Designing a minibinder against a putative pre-16S rRNA nuclease

The starting design is a 73-residue, three-helix minibinder that rests its first and third helices against a putative pre-16S rRNA nuclease from Candidatus Competibacteraceae. All structures here are predicted, and every outcome reflects a computed assessment of the interface, not an experiment.

Target sequence: MPDPAAPASATPVSTSARRYRTLLGFDHGGARIGVAVGEELTRAARPLCTLRAQAGEPDWAELKRLLHEWRPDLLIVGIPRHADGSASRSTTAALAFCEQLRTHTGQAVLTVDERLSSREAEQRLTGQSDLSSSSTPRKTTRRKATRQTARQIQDRIDQAAAAVILETWLQQHHPTG

Starting binder: MKSPKDNAIEMLEVVIELLRSNASAFPPEVQKELRELEEEFERAKNSPDWPELAVRIWRLAYRLLRRLRRALR

Folding the sequences together gives this model.
């Protein structure tokens, strides 16, 4: 006796523990904070926006609006360190930002070491670089340099940095299900 | 639907073009690092070893982004 199944077009996923999360990544700085968005399903990140900051502190209302818009499951912050792993002033500032994020937003916050490598992968890659190649610089269209253009470039740099941080986290971490 | 590799390549192409478009802001030794990044990226895009090669490419791109940010102050 066949049992009628639920409608074929409806497949609930709420009973499974496995879920793909949406993440925001942050590149913290004194004047600006770069933001990227990423998803565990695609394991890829992309630049999103740049938040203003004063002495490393963001406009919290703006940051909360961003969180409301994107509803991330997890926040990732890049933690800069000296090459030998010791802390710098930027290390302390980024860790303080993590605590402020937790306090102001109640969101889960994790970190990426901004040296951006696993030790094993870095060792394999650093041994065989060939530095003698040349490339022809692409001649860019003449552009007038303005304050607005320079600010836009700085914002793009910050957002790109956040995307690289978040991509590194996504490559090193997956949901366990 | 694009693969995670294809998505990452597209993101890195945007980052590398940003660096290249502003390469004149770099001192000569940093311009050499940018050329190294470009060469490694081109080799890695078509390599089955992409996951391991991408780690170095992301690290180089990030270092160059930080240097560009400093140079434009």
């Amino acid at each position: 006796m066949p049992d009628p199944a639920a409608p074929a077009s409806a497949t609930p996923v709420s009973t499974s523990a496995r879920r793909y999360r949406t993440l925001l990544g942050f590149d913290h700085g004194g004047a600006r904070i770069g933001v990227a968005v990423g998803e565990e399903l695609t394991r890829a990140a992309r630049p999103l926006c740049t938040l203003r900051a004063q002495a490393g502190e963001p406009d919290w209302a703006e940051l909360k609006r961003l969180l409301h818009e994107w509803r991330p499951d997890l926040l990732i912050v890049g933690i800069p360190r000296h090459a030998d792993g010791s802390a710098s002033r930027s290390t302390t500032a980024a860790l303080a930002f993590c605590e402020q994020l937790r306090t102001h937003t109640g969101q889960a916050v994790l970190t990426v070491d901004e040296r951006l490598s696993s030790r094993e992968a870095e060792q394999r890659l650093t041994g065989q670089s060939d530095l003698s190649s040349s490339s022809t610089p692409r001649k860019t269209t003449r552009r007038k340099a303005t304050r607005q253009t320079a600010r836009q470039i700085q914002d793009r740099i910050d957002q790109a940095a956040a995307a690289v941080i978040l991509e590194t986290w996504l490559q090193q971490h997956h949901p366990t299900g | 639907m694009k693969s995670p590799k294809d998505n990452a390549i597209e993101m890195l192409e945007v980052v590398i073009e940003l660096l290249r478009s502003n390469a004149s802001a770099f001192p000569p030794e940093v311009q050499k690092e940018l050329r190294e990044l470009e060469e490694e990226f081109e080799r890695a895009k078509n390599s089955p070893d992409w996951p391991e090669l991408a780690v170095r490419i992301w690290r180089l791109a990030y270092r160059l982004l930080r240097r560009l940010r400093r140079a434009l102050r």

The binder's M11, L18, W58, Y62, L65 and L68 cover a target helix running from R156 to E167. Binder Y62 also hydrogen-bonds to target D27 and E114, while binder R69 forms salt bridges with target D27 and D158. Near the binder's N terminus, M1, P4 and N7 meet target residues L41 to A44. All mutations are in the binder, and each variant is compared with the baseline, the best design so far.

What comes of A54→L, R63→T and R67→I? The variant ranks worse. None of the original residues has a steady target contact, and L54 still has none. In a shifted pose, T63 meets target A121, E122 and L125, and I67 also reaches L125. Binder P4 loses target R43 and binder Y62 loses I165, so the new contacts may come at the expense of the original fit.

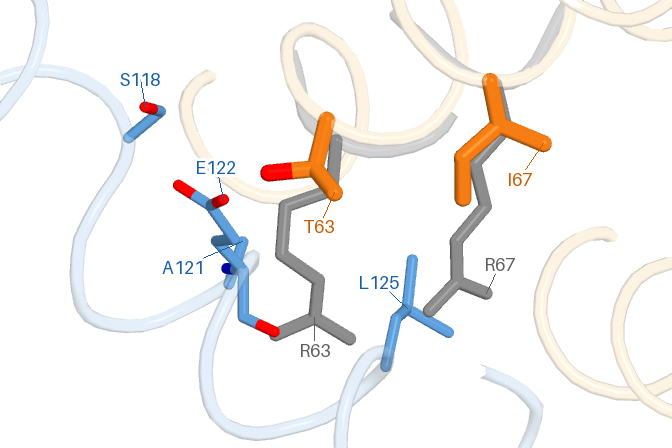
R63→T and R67→I near target A121, E122 and L125, with old side chains gray, new ones orange and target residues blue. In every panel, a dashed line is a polar contact in that particular model; only those that persist from model to model count as bonds in the text.

How does N22→D with L65→I fare? It ranks far worse, with no reliable placement on the target. N22 only grazes target I153, but L65 sits against I157, A160 and A161. Isoleucine branches closer to the backbone and may fit that patch poorly, though the new charge at 22 could also matter.

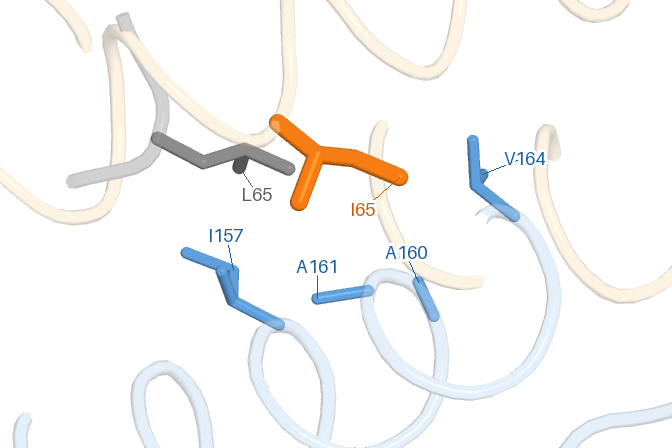
L65→I beside target I157, A160, A161 and V164.

What about S24→G, F26→L and R66→E? This ranks better, and all three carry forward. Positions 24 and 26 make no steady target contact before or after. R66 brushes target E114, and E66 puts a like charge beside it. The pose shifts, bringing binder E33 against target L125 and binder R56 near the similarly charged R124. These contacts do not readily explain the gain.

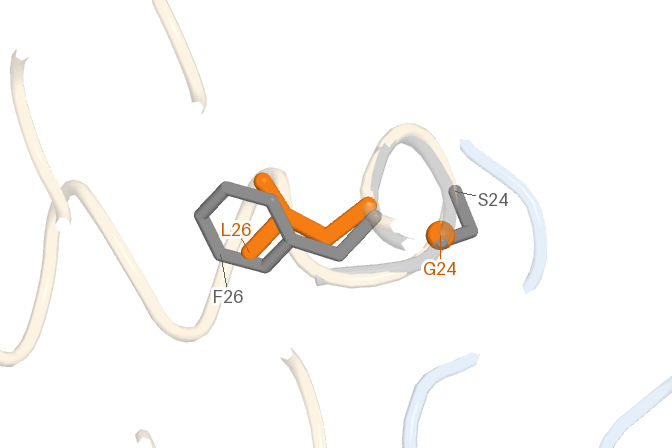
S24→G and F26→L, with no target residue close enough to draw.

Where do V15→A and Y62→E leave the design? It ranks far worse and has no dependable pose. V15 lightly touches target A160 and V164. Y62 hydrogen-bonds to E114 and nestles among L116, A161, V164 and I165. Glutamate would put a negative charge in this largely nonpolar site beside an acid, a plausible cause.

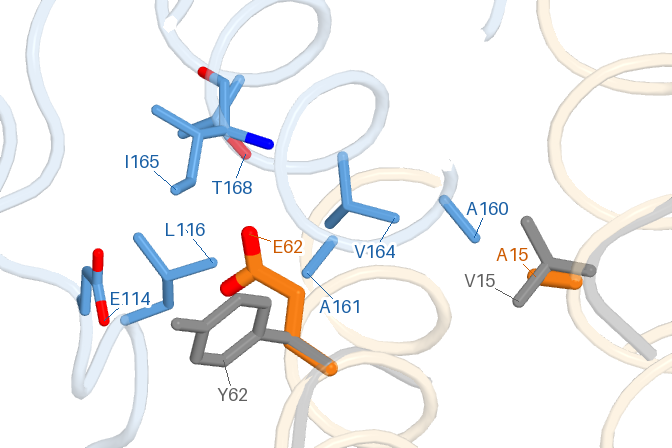
Y62→E and V15→A with target E114, L116, A160, A161, V164 and I165.

What follows from A8→V, N22→H and R35→E? The model cannot place this variant with confidence, and it ranks far worse. A8 just reaches target E167, N22 skims I153, and R35 has no steady partner. Such light contacts do not reveal the cause.

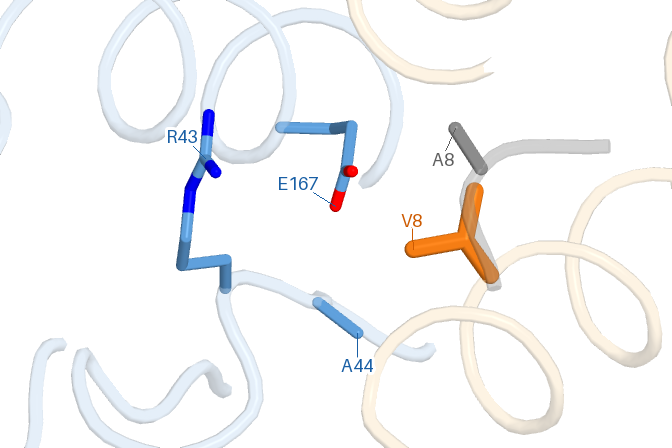
A8→V near target R43, A44 and E167.

How do R20→K, Y62→F and R63→I compare? Together they rank far worse. Position 20 stays off the target. F62 keeps most of tyrosine's neighbors but loses L116 and, lacking a hydroxyl, the hydrogen bond to target E114. I63 trades a salt bridge with target E122 for contact with S118 and A121, and the pose shifts. Either lost polar interaction could contribute.

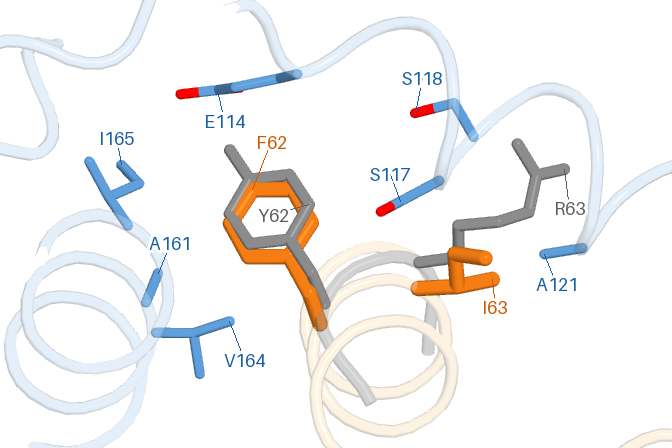
Y62→F and R63→I with target E114, S118, A121, A161, V164 and I165.

And A23→L, Y62→F and R69→Y? This combination ranks far worse, leaving the pose uncertain. A23 has no steady target contact. The other two mutations remove the hydroxyl that bonds to target E114 and the positive charge that pairs with D27 and D158, probably leaving this acidic cluster without suitable partners.

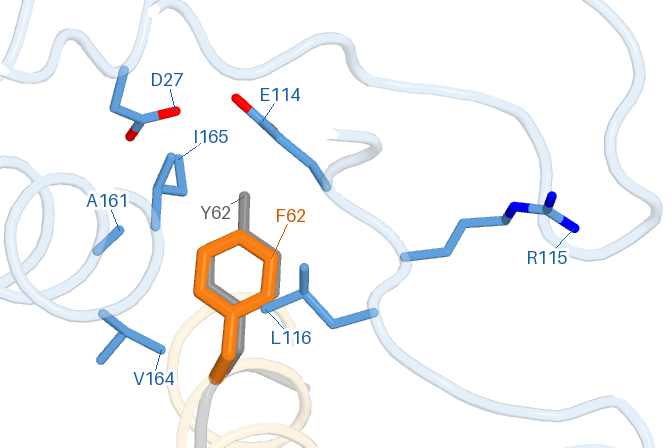
Y62→F among target D27, E114, L116, A161, V164 and I165.

What happens with S21→V, Q31→Y and E36→Y? The result ranks far worse. All three positions begin without steady target contacts. V21 now grazes target A145, Y36 leans on L125, and Y31 finds no partner. The pose shifts and binder Y62 loses target L116, although that hardly explains so large a drop.

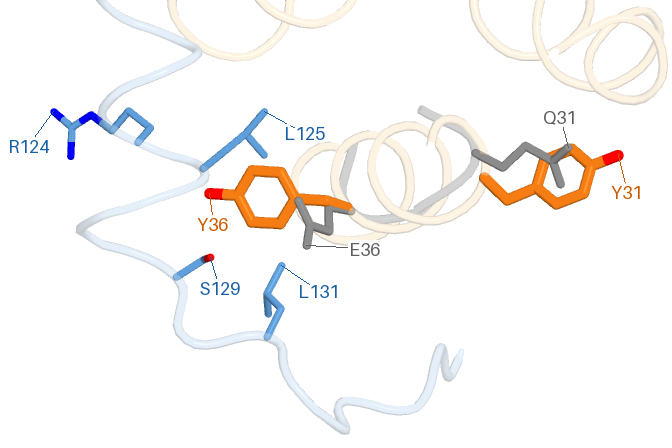
E36→Y and Q31→Y, with target R124, L125, S129 and L131.

What is the effect of W58→H and R73→Q? The pair ranks better and joins the baseline. W58 lies against target V164, E167 and Q171, and the smaller H58 keeps the first two. Q73 brushes target Q154, as arginine does, and also R32. Histidine may suit this partly polar surface, but the pose shifts and binder R59 loses target L116, so the source of the gain is unclear.

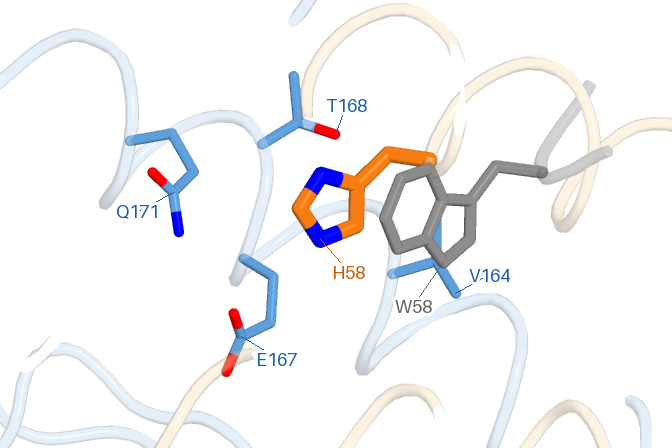
W58→H beside target V164, E167, T168 and Q171.

How does the design respond to M11→L, Y62→S and L72→V? It ranks far worse and adopts a different pose. Position 11 moves from target A163, V164 and E167 to R156 and I157. S62 leaves the tyrosine site to hydrogen-bond with target Q154 and D158, and V72 loses leucine's faint contacts. Serine is probably too small to hold the original arrangement.

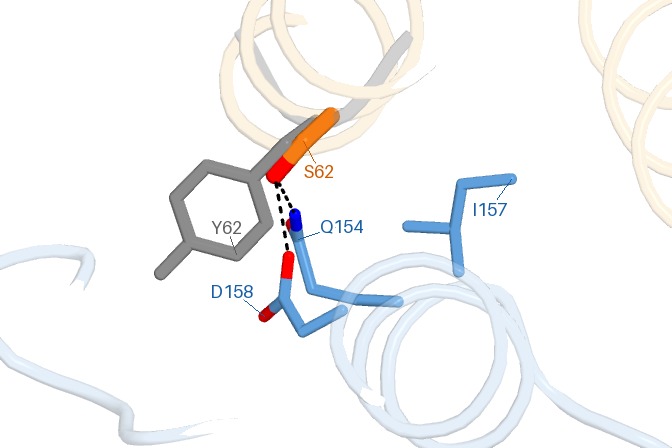
Y62→S with target Q154, I157 and D158.

What do P4→F, L18→F and L68→V bring? They rank far worse, and no convincing pose emerges. In the baseline, P4 touches target R43, L18 covers R156 and I157, and L68 also meets I157. Enlarging one leucine while shortening the other may spoil the fit around I157, though the ring at position 4 could contribute.

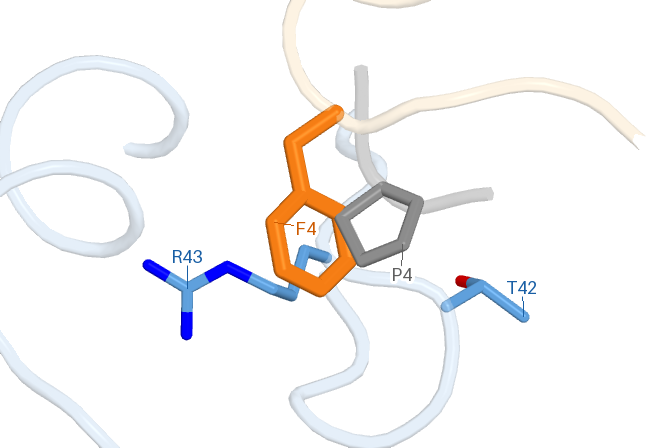
P4→F next to target T42 and R43.

Next, what of N7→Y and L65→D? The variant ranks far worse and cannot be placed reliably. N7 hydrogen-bonds to the backbone of target T42 and touches A44, where tyrosine may be too bulky. Aspartate at 65 would press a charge against nonpolar I157, A160 and A161, which is likely costly.

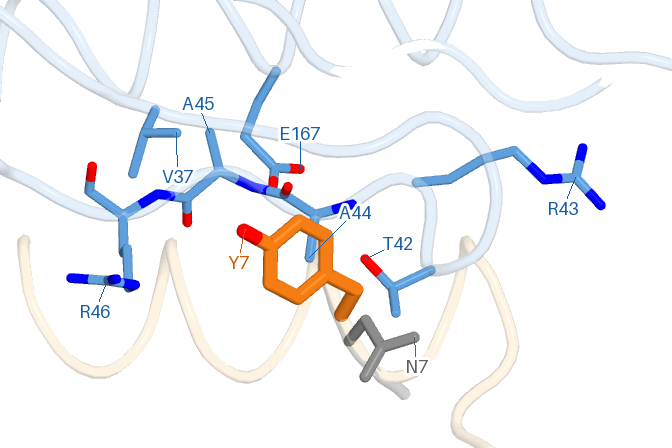
N7→Y near target T42, R43, A44 and E167.

Where does a variant with Y62→N, R70→I and Q73→R stand? It ranks far worse. In the shifted pose, N62 touches only target V164, giving up tyrosine's hydrogen bonds, here to D27 and R124, and its other contacts. I70 loses contact with target Q123, and R73 merely skims Q154. Asparagine seems too short to fill the site.

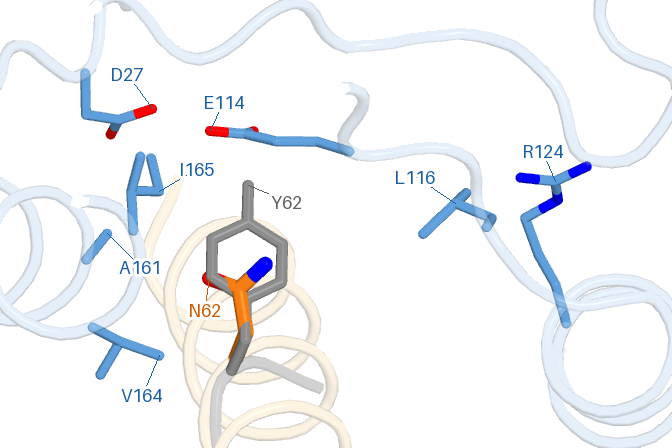
Y62→N with target D27, E114, L116, R124, A161 and I165.

What results from A8→S, L12→I and P51→E? This ranks better, so all three enter the baseline. S8 turns a glancing contact with target E167 into a hydrogen bond. E51 forms a salt bridge with target R43, where proline has no steady contact, and position 12 stays off the interface. As the pose shifts, binder Y62 bonds to E114 instead of D27, and binder N7 loses its bond to T42. The new polar pairs plausibly help, though neither is tested alone.

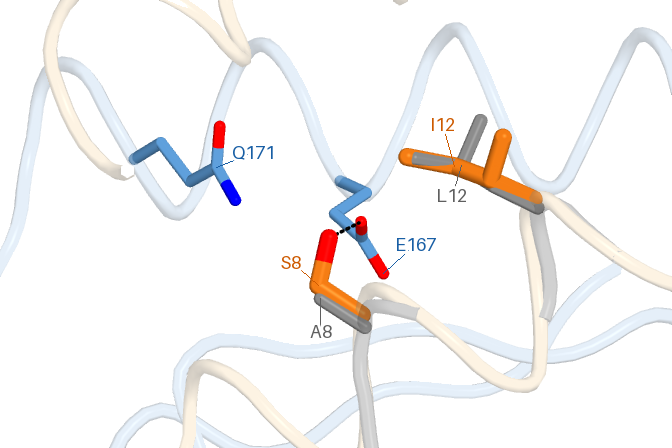
A8→S and L12→I, with target E167 and Q171.

What about three lysines, R59→K, E66→K and R70→K? The variant ranks about the same, and the baseline stays. Position 59 moves from target S117 to L116, and position 70 remains without a steady partner. K66 replaces a like-charge pairing with a salt bridge to target E114, and binder Y62 regains its bond to D27. These attractive-looking contacts bring no net gain.

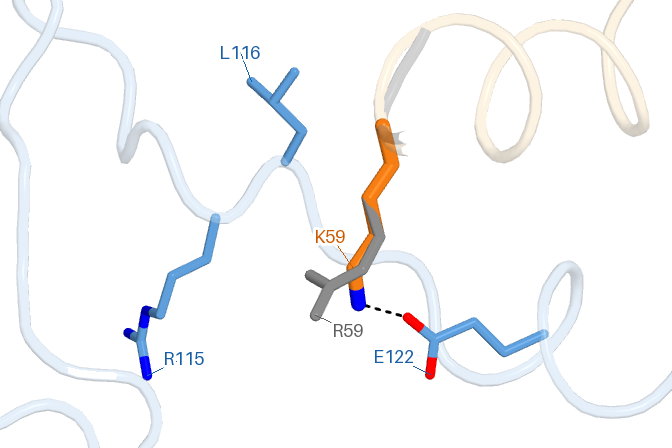
R59→K near target R115, L116 and E122.

How do P4→S and L72→M turn out? They rank level with the baseline and are not kept. S4 hydrogen-bonds to the backbone of target T42, the residue proline rests against. M72 retains a backbone hydrogen bond to target Q154 and adds contact with I153. Both edge positions appear to allow some variation.

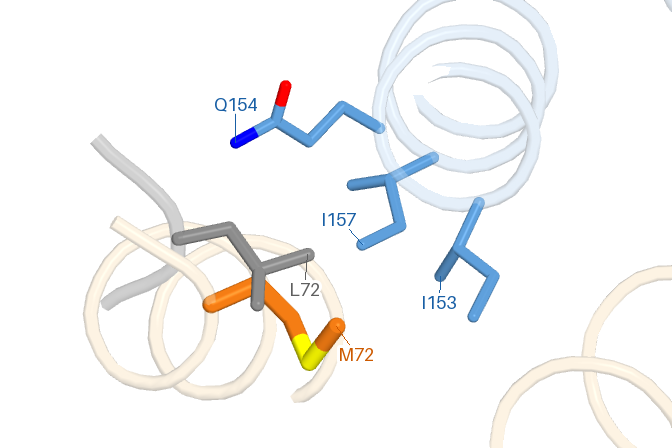
L72→M beside target I153, Q154 and I157.

What do N7→H and S8→L do? The pair ranks worse. In a shifted pose, H7 sits more firmly against target T42 and A44. L8 contacts A44, E167 and Q171 but cannot make serine's hydrogen bond to E167. Since valine at 8 also appears in a poorer variant, this position may prefer a small side chain.

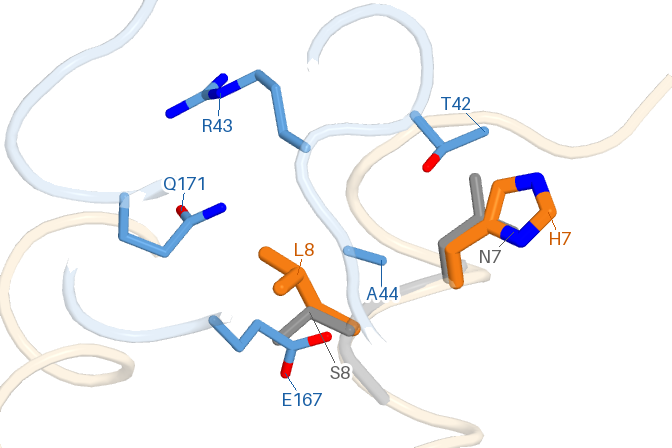
S8→L and N7→H with target T42, A44, E167 and Q171.

The best design carries A8→S, L12→I, S24→G, F26→L, P51→E, W58→H, R66→E and R73→Q. It ranks far better than the start, with a confidently predicted interface in which binder H58 hydrogen-bonds to target E167, T168 and Q171.

Final binder: MKSPKDNSIEMIEVVIELLRSNAGALPPEVQKELRELEEEFERAKNSPDWEELAVRIHRLAYRLLERLRRALQ

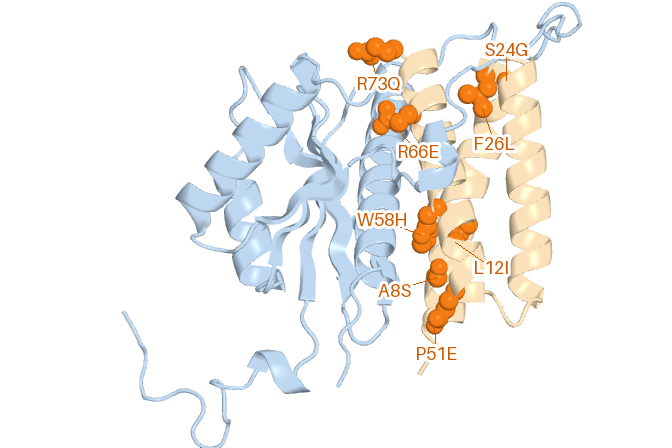
The final complex, with the target pale blue, the binder pale orange and side chains that differ from the start as orange spheres.

The predictions favor nonpolar coverage of the target helix: binder L18, L65 and L68 around target I157, and binder M11 over A163 and V164. They favor tyrosine at 62, with its ring against target L116, A161 and I165 and its hydroxyl toward E114, and arginine at 69 facing target D27 and D158. Every variant that replaces Y62 or L65 ranks far worse, although each carries other mutations too.

Around this core, the favored side chains are polar: serine at 8 and histidine at 58 for target E167, and glutamate at 51 for target R43. Positions 4, 59, 66 and 72 appear more flexible. The predictions argue against shrinking or charging the core residues, removing the Y62 hydroxyl, adding bulk at 7 and 8, and adding hydrophobic contacts near target L125 at the expense of the central fit.